Scientist: The target is a protein-glutamate O-methyltransferase from Clostridia, possibly a single domain of it.

Target sequence: MDFAEFKEAVYRRFGLYLDGYKEPQLKRRIDSLMALLQVPDYGAYLNLLARDGQQWQRFIDKITINVSEFFRNQEIFVRLEQEILPSLLATFRDLKVWSAGCADGPEPYSVAILLAELAPGGRHQILATDIDPGALAAARRGVYGERALQAVTPTRLNRYFRREGDHFYLQEQIKGMVDFRQHDLLKDAYGSGFHLIICRNVVIYFTADTQNDLYRRFYQALAPGGVFFIGATENLFQYRELGFEKIAPWFYRRPAGTS

Starting nanobody, numbered sequentially like the target: QVQLVESGGGLVQAGDSLRLACAASGITLSDAAIGWFRQAPGKEREYIARIRADDGATYYADSVKGRYTISRDNAKNTAYLQMNSLKPEDTANYYCAAFVFPNLKSNSPWNDYWGQGTQVTVSS

A model of the two together, with the target as the first chain:
């Protein structure tokens, strides 16, 4: 069984669509995990995944990006705080935010903290989605270690977290601002009316054609005047063709007058 | 059509309790995030309590934490705000809201629904 046959079998047996991912990177991650587990071939690995739910969860965790860091890329989050969110608040007042590929929650919770500080009386709604139900369960708990909190200032740490040993518990005030849903970026619908969509460090694992399809769907999901926020290592070269305005590095706006 | 109707407001003395109700029709509150807001004349709107849609977790502003309790009765399709130890600074018009997230199996939009408000006046 070659890797192409393995991907087809994973879809057929488990309903997980792998053809949208960049194959060299996906294959490297899967081969690494098989080597660690001393599994000799893809056929044997399929049988293991079918019979062992713990190994299925390890597989899902390995192929998805479960990045767990608050205010990831501090400079970019400073721009979000100082320029992008204030502009959106001036236009829309109450923000509808989508954190697409939220992992175990630091990204949507970072936005919640910023909104709690910038507009504490606002009725902001943050939808956070991921394909991995284990990551979503962890995100709902909101318990983090020091590694995830390296970019959190001491003031915010004292205000929004309660420390018990090596664990930091996010306060209920912030957890209550975010709603979590399972969502497959490749197969599921995107909704509409979002003022800010964040999709960072996720699309880089998909093919260029898949990325373009996702970007078109994100554009349509934005309200006119809404902003699309991408990862630090990403570049939306085709933003003009898609109809976006580039308003800052890593930030793209659907123009206000579009329907 | 969708309606949110607040009730239970009125004039009370400092230290009293009140229970506000928000009865919904046209939507199912268990599928929505529910919020209570208040606004005094000439002041900014204040978001004071919320029930998260996905698991029912609750949130409170520091100004009311420990004194107010938000709850939901799914059988009656009604949200409540229990307000204890009321102070003159709690005087405001109180609004409930329901926030219905997009259906991620279709291209549905966000829908926000507001009640008309109910006045709470706390005399010293």
């Amino acid at each position: 069984m070659d890797f192409a046959e393995f991907k087809e079998a994973v879809y057929r047996r488990f309903g997980l669509y792998l053809d949208g991912y960049k194959e060299p990177q996906l294959k490297r991650r899967i081969d690494s995990l098989m080597a660690l587990l001393q599994v000799p071939d893809y056929g044997a690995y399929l049988n293991l995944l079918a019979r062992d739910g713990q190994q299925w969860q390890r597989f899902i965790d390995k192929i998805t990006i479960n990045v767990s860091e608050f205010f990831r890329n501090q400079e970019i989050f400073v721009r979000l705080e100082q320029e992008i969110l204030p502009s959106l608040l001036a236009t829309f007042r109450d923000l509808k935010v989508w954190s697409a590929g939220c992992a175990d929650g630091p990204e949507p919770y970072s936005v919640a903290i910023l909104l709690a500080e910038l507009a504490p009386g606002g009725r902001h709604q943050i939808l956070a989605t991921d394909i991995d139900p284990g990551a979503l369960a962890a995100a709902r708990r909101g318990v983090y270690g020091e590694r995830a909190l390296q970019a959190v200032t001491p003031t915010r740490l004292n205000r929004y977290f309660r420390r018990e040993g090596d664990h930091f518990y996010l306060q209920e005030q912030i957890k209550g601002m975010v709603d979590f849903r399972q969502h497959d970026l490749l197969k599921d619908a995107y909704g509409s009316g979002f003022h800010l969509i964040i999709c960072r460090n996720v699309v880089i694992y998909f093919t260029a054609d898949t990325q373009n399809d996702l970007y078109r769907r994100f554009y349509q999901a934005l309200a006119p005047g809404g902003v699309f926020f991408i990862g630090a290592t990403e570049n939306l070269f085709q933003y003009r063709e898609l109809g976006f305005e580039k308003i800052a590095p890593w930030f793209y706006r659907r123009p206000a007058g579009t329907s | 059509q969708v309606q949110l109707v607040e009730s239970g407001g009125g004039l009370v003395q400092a230290g009293d309790s009140l229970r506000l109700a928000c009865a919904a029709s046209g939507i199912t509150l268990s599928d929505a995030a529910i919020g209570w807001f208040r606004q005094a004349p000439g002041k900014e709107r204040e978001y004071i309590a919320r029930i998260r849609a996905d698991d029912g977790a609750t949130y409170y502003a520091d100004s009311v934490k420990g004194r107010y309790t938000i709850s939901r009765d799914n059988a009656k399709n009604t949200a409540y705000l229990q307000m204890n130890s009321l102070k003159p600074e709690d005087t405001a018009n109180y609004y409930c809201a329901a926030f219905v997230f997009p259906n991620l199996k279709s291209n549905s939009p966000w829908n926000d629904y507001w009640g008309q408000g109910t006045q709470v006046t706390v005399s010293s």

All structures and binding changes here are computational predictions, not observations.

What does D54S do?

Colleague: The binder's D54, in CDR2, forms a salt bridge with target R140 and hydrogen bonds to the backbone of F180, while lying against the like-charged D179. With serine, the design is predicted to bind more weakly, and its pose is uncertain. Losing the attraction to R140 probably outweighs any relief from repulsion. We keep the starting sequence as the working design.

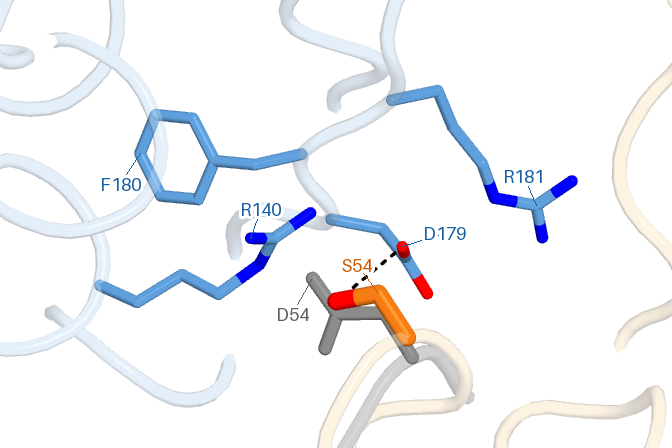
D54S near target R140, D179 and F180, with the old side chain gray, the new one orange and target residues blue. Each close-up shows one of several predicted models, with close polar atoms joined by dashes; a bond that most other predictions lack is treated as absent in the text.

Scientist: What about R52K, in the same loop?

Colleague: R52 hydrogen bonds to the backbone of target K175 and V178 and rests against V178 and D179. This replacement is predicted to bind more tightly and enters the working design. Lysine keeps the V178 bond and the D179 contact, and the binder's N107 gains a bond to the backbone of target Y190. A slimmer positive group may fit more comfortably beside the acidic D179.

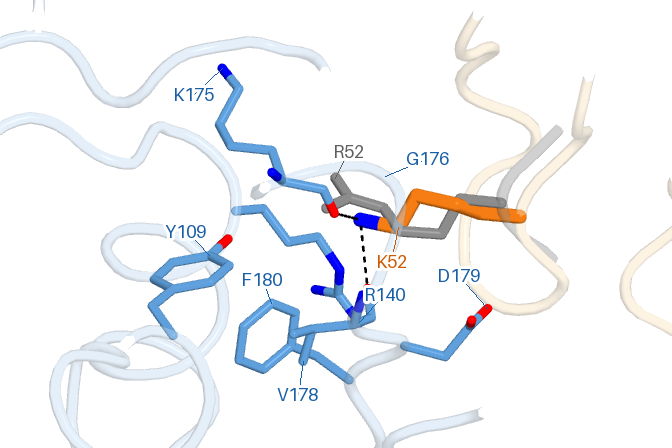
R52K beside target K175, V178 and D179.

Scientist: And D55W?

Colleague: D55, also in CDR2, only grazes target R140. Yet the tryptophan design is predicted to bind far more weakly, with no reliable pose, so we keep aspartate. That slight contact doesn't explain the drop, though charge or loop shape could matter.

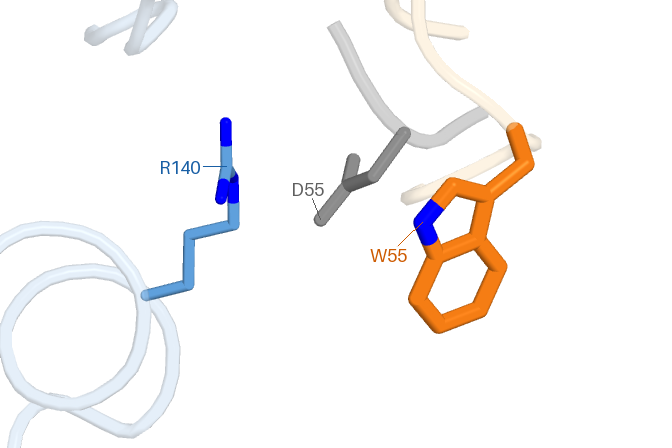
D55W near target R140, overlaid on the earlier design's pose.

Scientist: How does P102R fare?

Colleague: P102, in CDR3, lies against target G191 and F194. Arginine there is predicted to bind much more weakly, and the model cannot place the binder with confidence. Proline probably stiffens the loop and offers F194 a compact nonpolar surface, which a long, charged side chain would not. Proline stays.

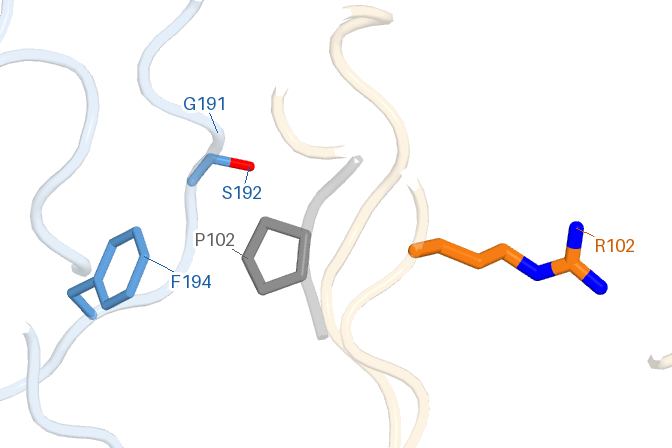
P102R near target G191 and F194, overlaid on the earlier design's pose.

Scientist: Back at position 52, what happens with K52W?

Colleague: K52 bonds to the backbone of target V178 and touches D179. The design is predicted to bind far more weakly, without a dependable pose, so lysine remains. Both arginine and lysine are flexible and positive, and a rigid, neutral ring may be unable to reach the backbone as they do.

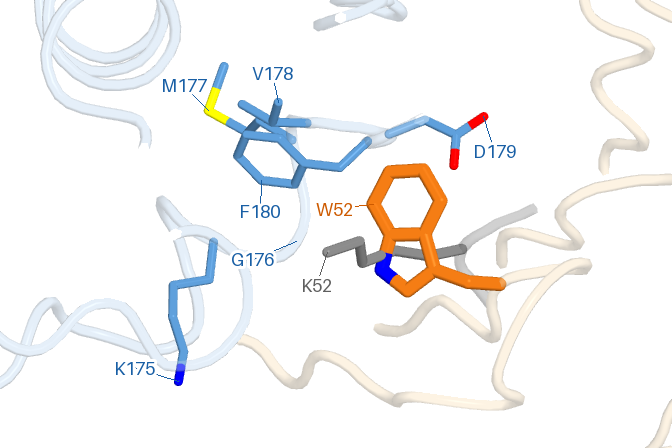
K52W beside target V178 and D179.

Scientist: What about L104W?

Colleague: In the working design, L104 of CDR3 contacts target R181 and H183, and its backbone pairs with that of A189. Tryptophan is predicted to bind more tightly, and we carry it forward. It preserves the backbone bond and spreads across target W98, L127, H183, A189 and Y190. The broad ring likely covers this largely nonpolar patch more fully than leucine.

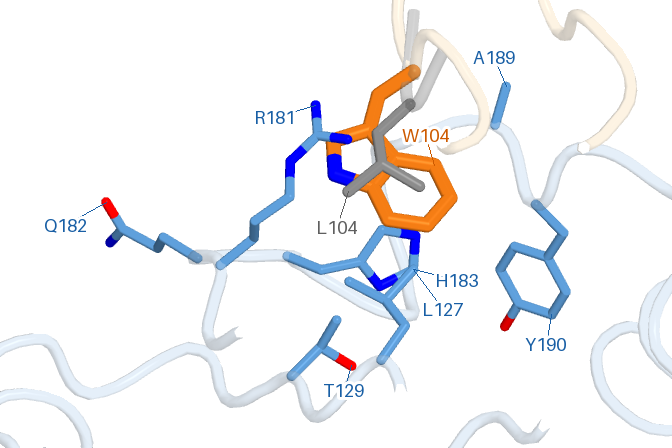
L104W among target L127, H183, A189 and Y190.

Scientist: And A53I?

Colleague: A53, in CDR2, uses its backbone to hydrogen bond with target D179. With isoleucine, the nanobody is predicted to bind much more weakly, so alanine stays. The bond disappears, isoleucine merely brushes D179 and R181, and the binder's R50 and Y59 lose some packing. The branched side chain probably keeps the loop from settling against the target's strand.

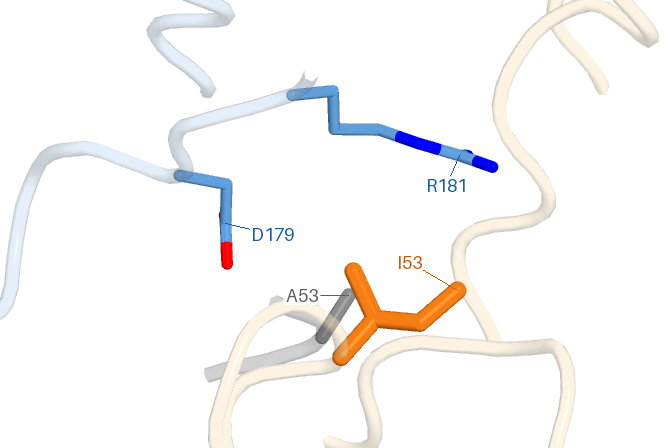
A53I beside target D179 and R181.

Scientist: What does F101E do?

Colleague: F101, in CDR3, lies across target Q125, L127 and D179. This design is predicted to bind far more weakly, and its pose is unresolved. Glutamate would remove the aromatic cover from L127 and put a negative charge near D179, both plausible costs. We retain phenylalanine.

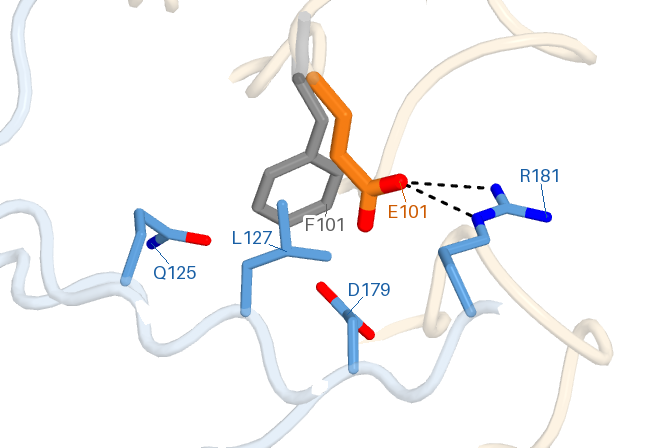
F101E near target Q125, L127 and D179.

Scientist: What about R50K+F99G together?

Colleague: R50, in CDR2, forms a salt bridge with target D179 and hydrogen bonds to Q125 and the backbone of G176 and M177. F99, in CDR3, rests on target R123 and Q125. The pair is predicted to bind more tightly, and both join the working design. K50 simply touches G176, and G99 makes almost no contact, while the binder's A33, Y47 and A97 now engage target R123. Smaller side chains may let the surfaces settle differently, but this design alone cannot assign credit to either replacement.

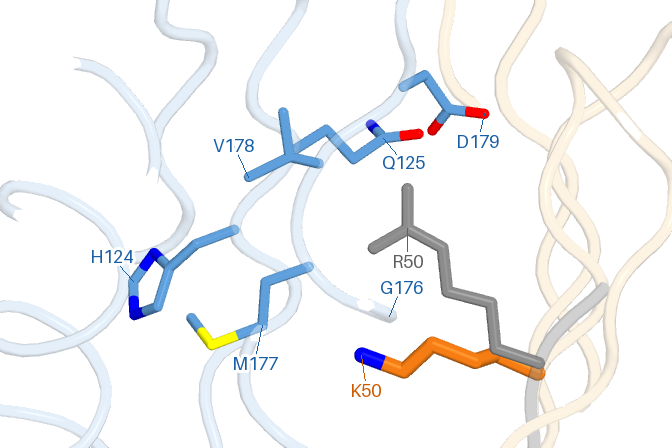
R50K near target Q125, G176, M177 and D179.

Scientist: How about S108G?

Colleague: S108, in CDR3, only skims target G191 and S192. Glycine is predicted to bind about as tightly, so the working design keeps serine. G108 gains a backbone bond with S192, but the binder's P102 loses its packing on target F194, among other small shifts. These may cancel, and the serine side chain seems to contribute little.

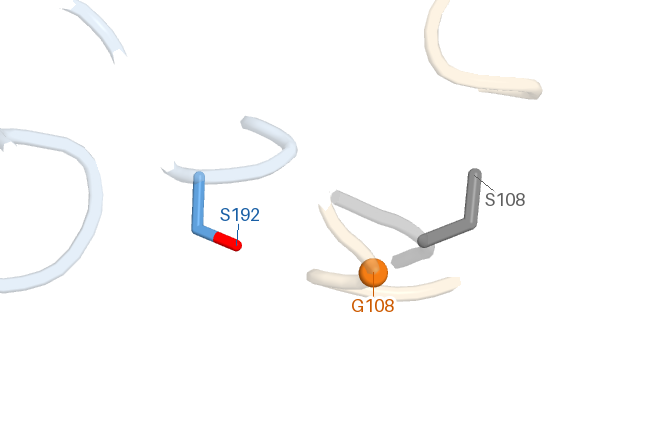
S108G beside target S192.

Scientist: Returning to position 54, what does D54W do?

Colleague: D54 still pairs with target R140, and it touches and hydrogen bonds to D179 and F180. The tryptophan design is predicted to bind far more weakly and is set aside. The ring lies against target R181 instead, with the salt bridge and those bonds gone. The new packing apparently cannot replace them.

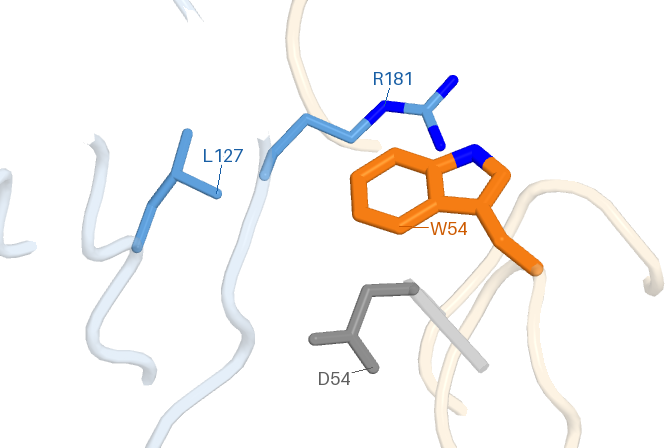
D54W near target L127 and R181, with the old binder overlaid on the new pose.

Scientist: And D55S+D112S?

Colleague: D55 has only its glancing contact with target R140. D112, in CDR3, forms salt bridges with target K96 and R123 and a hydrogen bond with Q125. Together the serines are predicted to bind much more weakly, with no trustworthy pose, so both aspartates stay. Losing the D112 bridges is a plausible cause, but position 55 was sensitive to tryptophan, so either replacement could contribute.

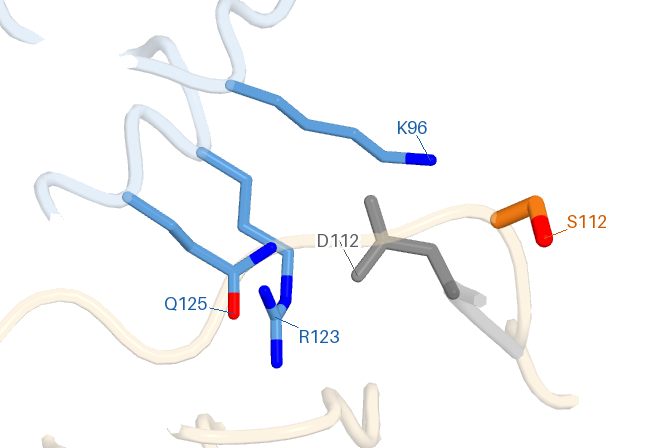
D112S near target K96, R123 and Q125, overlaid on the earlier design's pose.

Scientist: What if G99F restores the original residue?

Colleague: G99 hardly reaches target R123 and Q125. With phenylalanine back, the design is predicted to bind about equally well, and we keep glycine. The ring again rests on both residues, while the binder's A33 and Y47 lose their contacts with R123. Since either residue serves at 99, R50K probably accounts for the earlier gain, though the contacts don't show why.

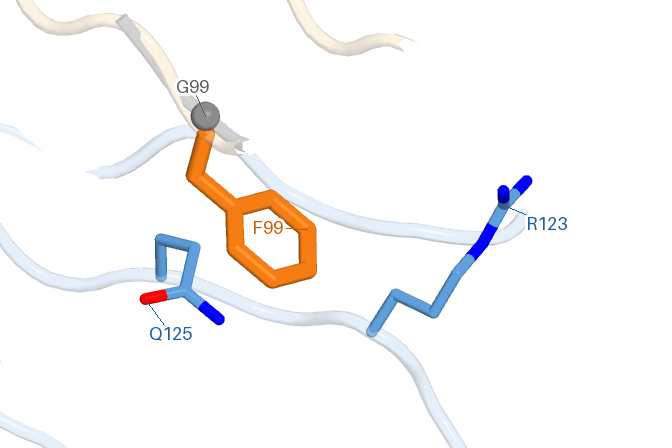
G99F beside target R123 and Q125.

Scientist: What about D54H?

Colleague: D54 has the same links to target R140, D179 and F180. Histidine is predicted to bind far more weakly, and its pose is doubtful, so aspartate remains. Like serine and tryptophan, it lacks a negative charge for R140. The larger drops with both rings suggest that bulk is an additional cost.

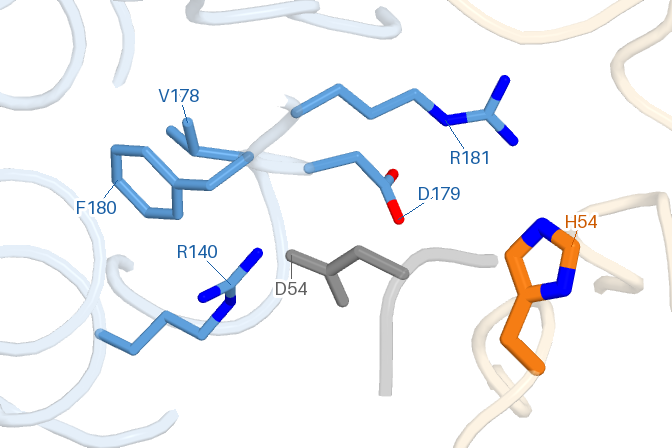
D54H near target R140, D179 and F180, overlaid on the earlier design's pose.

Scientist: Which design is best overall?

Colleague: The one carrying R50K+R52K+F99G+L104W. It is predicted to bind far more tightly than the starting nanobody, with a confidently modelled interface.

Its sequence: QVQLVESGGGLVQAGDSLRLACAASGITLSDAAIGWFRQAPGKEREYIAKIKADDGATYYADSVKGRYTISRDNAKNTAYLQMNSLKPEDTANYYCAAGVFPNWKSNSPWNDYWGQGTQVTVSS

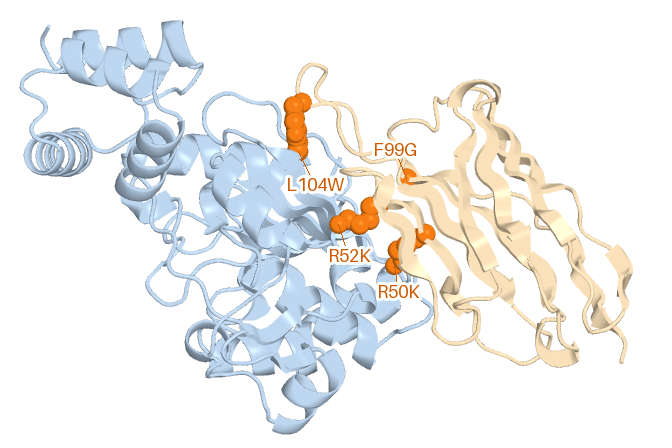
The final complex, with the target pale blue, the binder pale orange and side chains that differ from the start shown as orange spheres.

Scientist: So what does this target want from a binder?

Colleague: Along the target's stretch from G176 to F180, the predictions favor lysines at binder positions 50 and 52, a small residue at 53, and aspartate at 54 to meet target R140. In CDR3, they favor aromatic F101 and W104 over target L127 and its neighbors, with compact P102 against target F194. The binder's W110 also lies on this surface, though it was never varied. D112 faces target K96 and R123 and is best left acidic, as is D55, although their separate roles remain unclear. Positions 99 and 108 tolerate glycine. The predictions argue against bulky replacements at 52 through 55, removing the charge at 54, and putting glutamate at 101 or arginine at 102.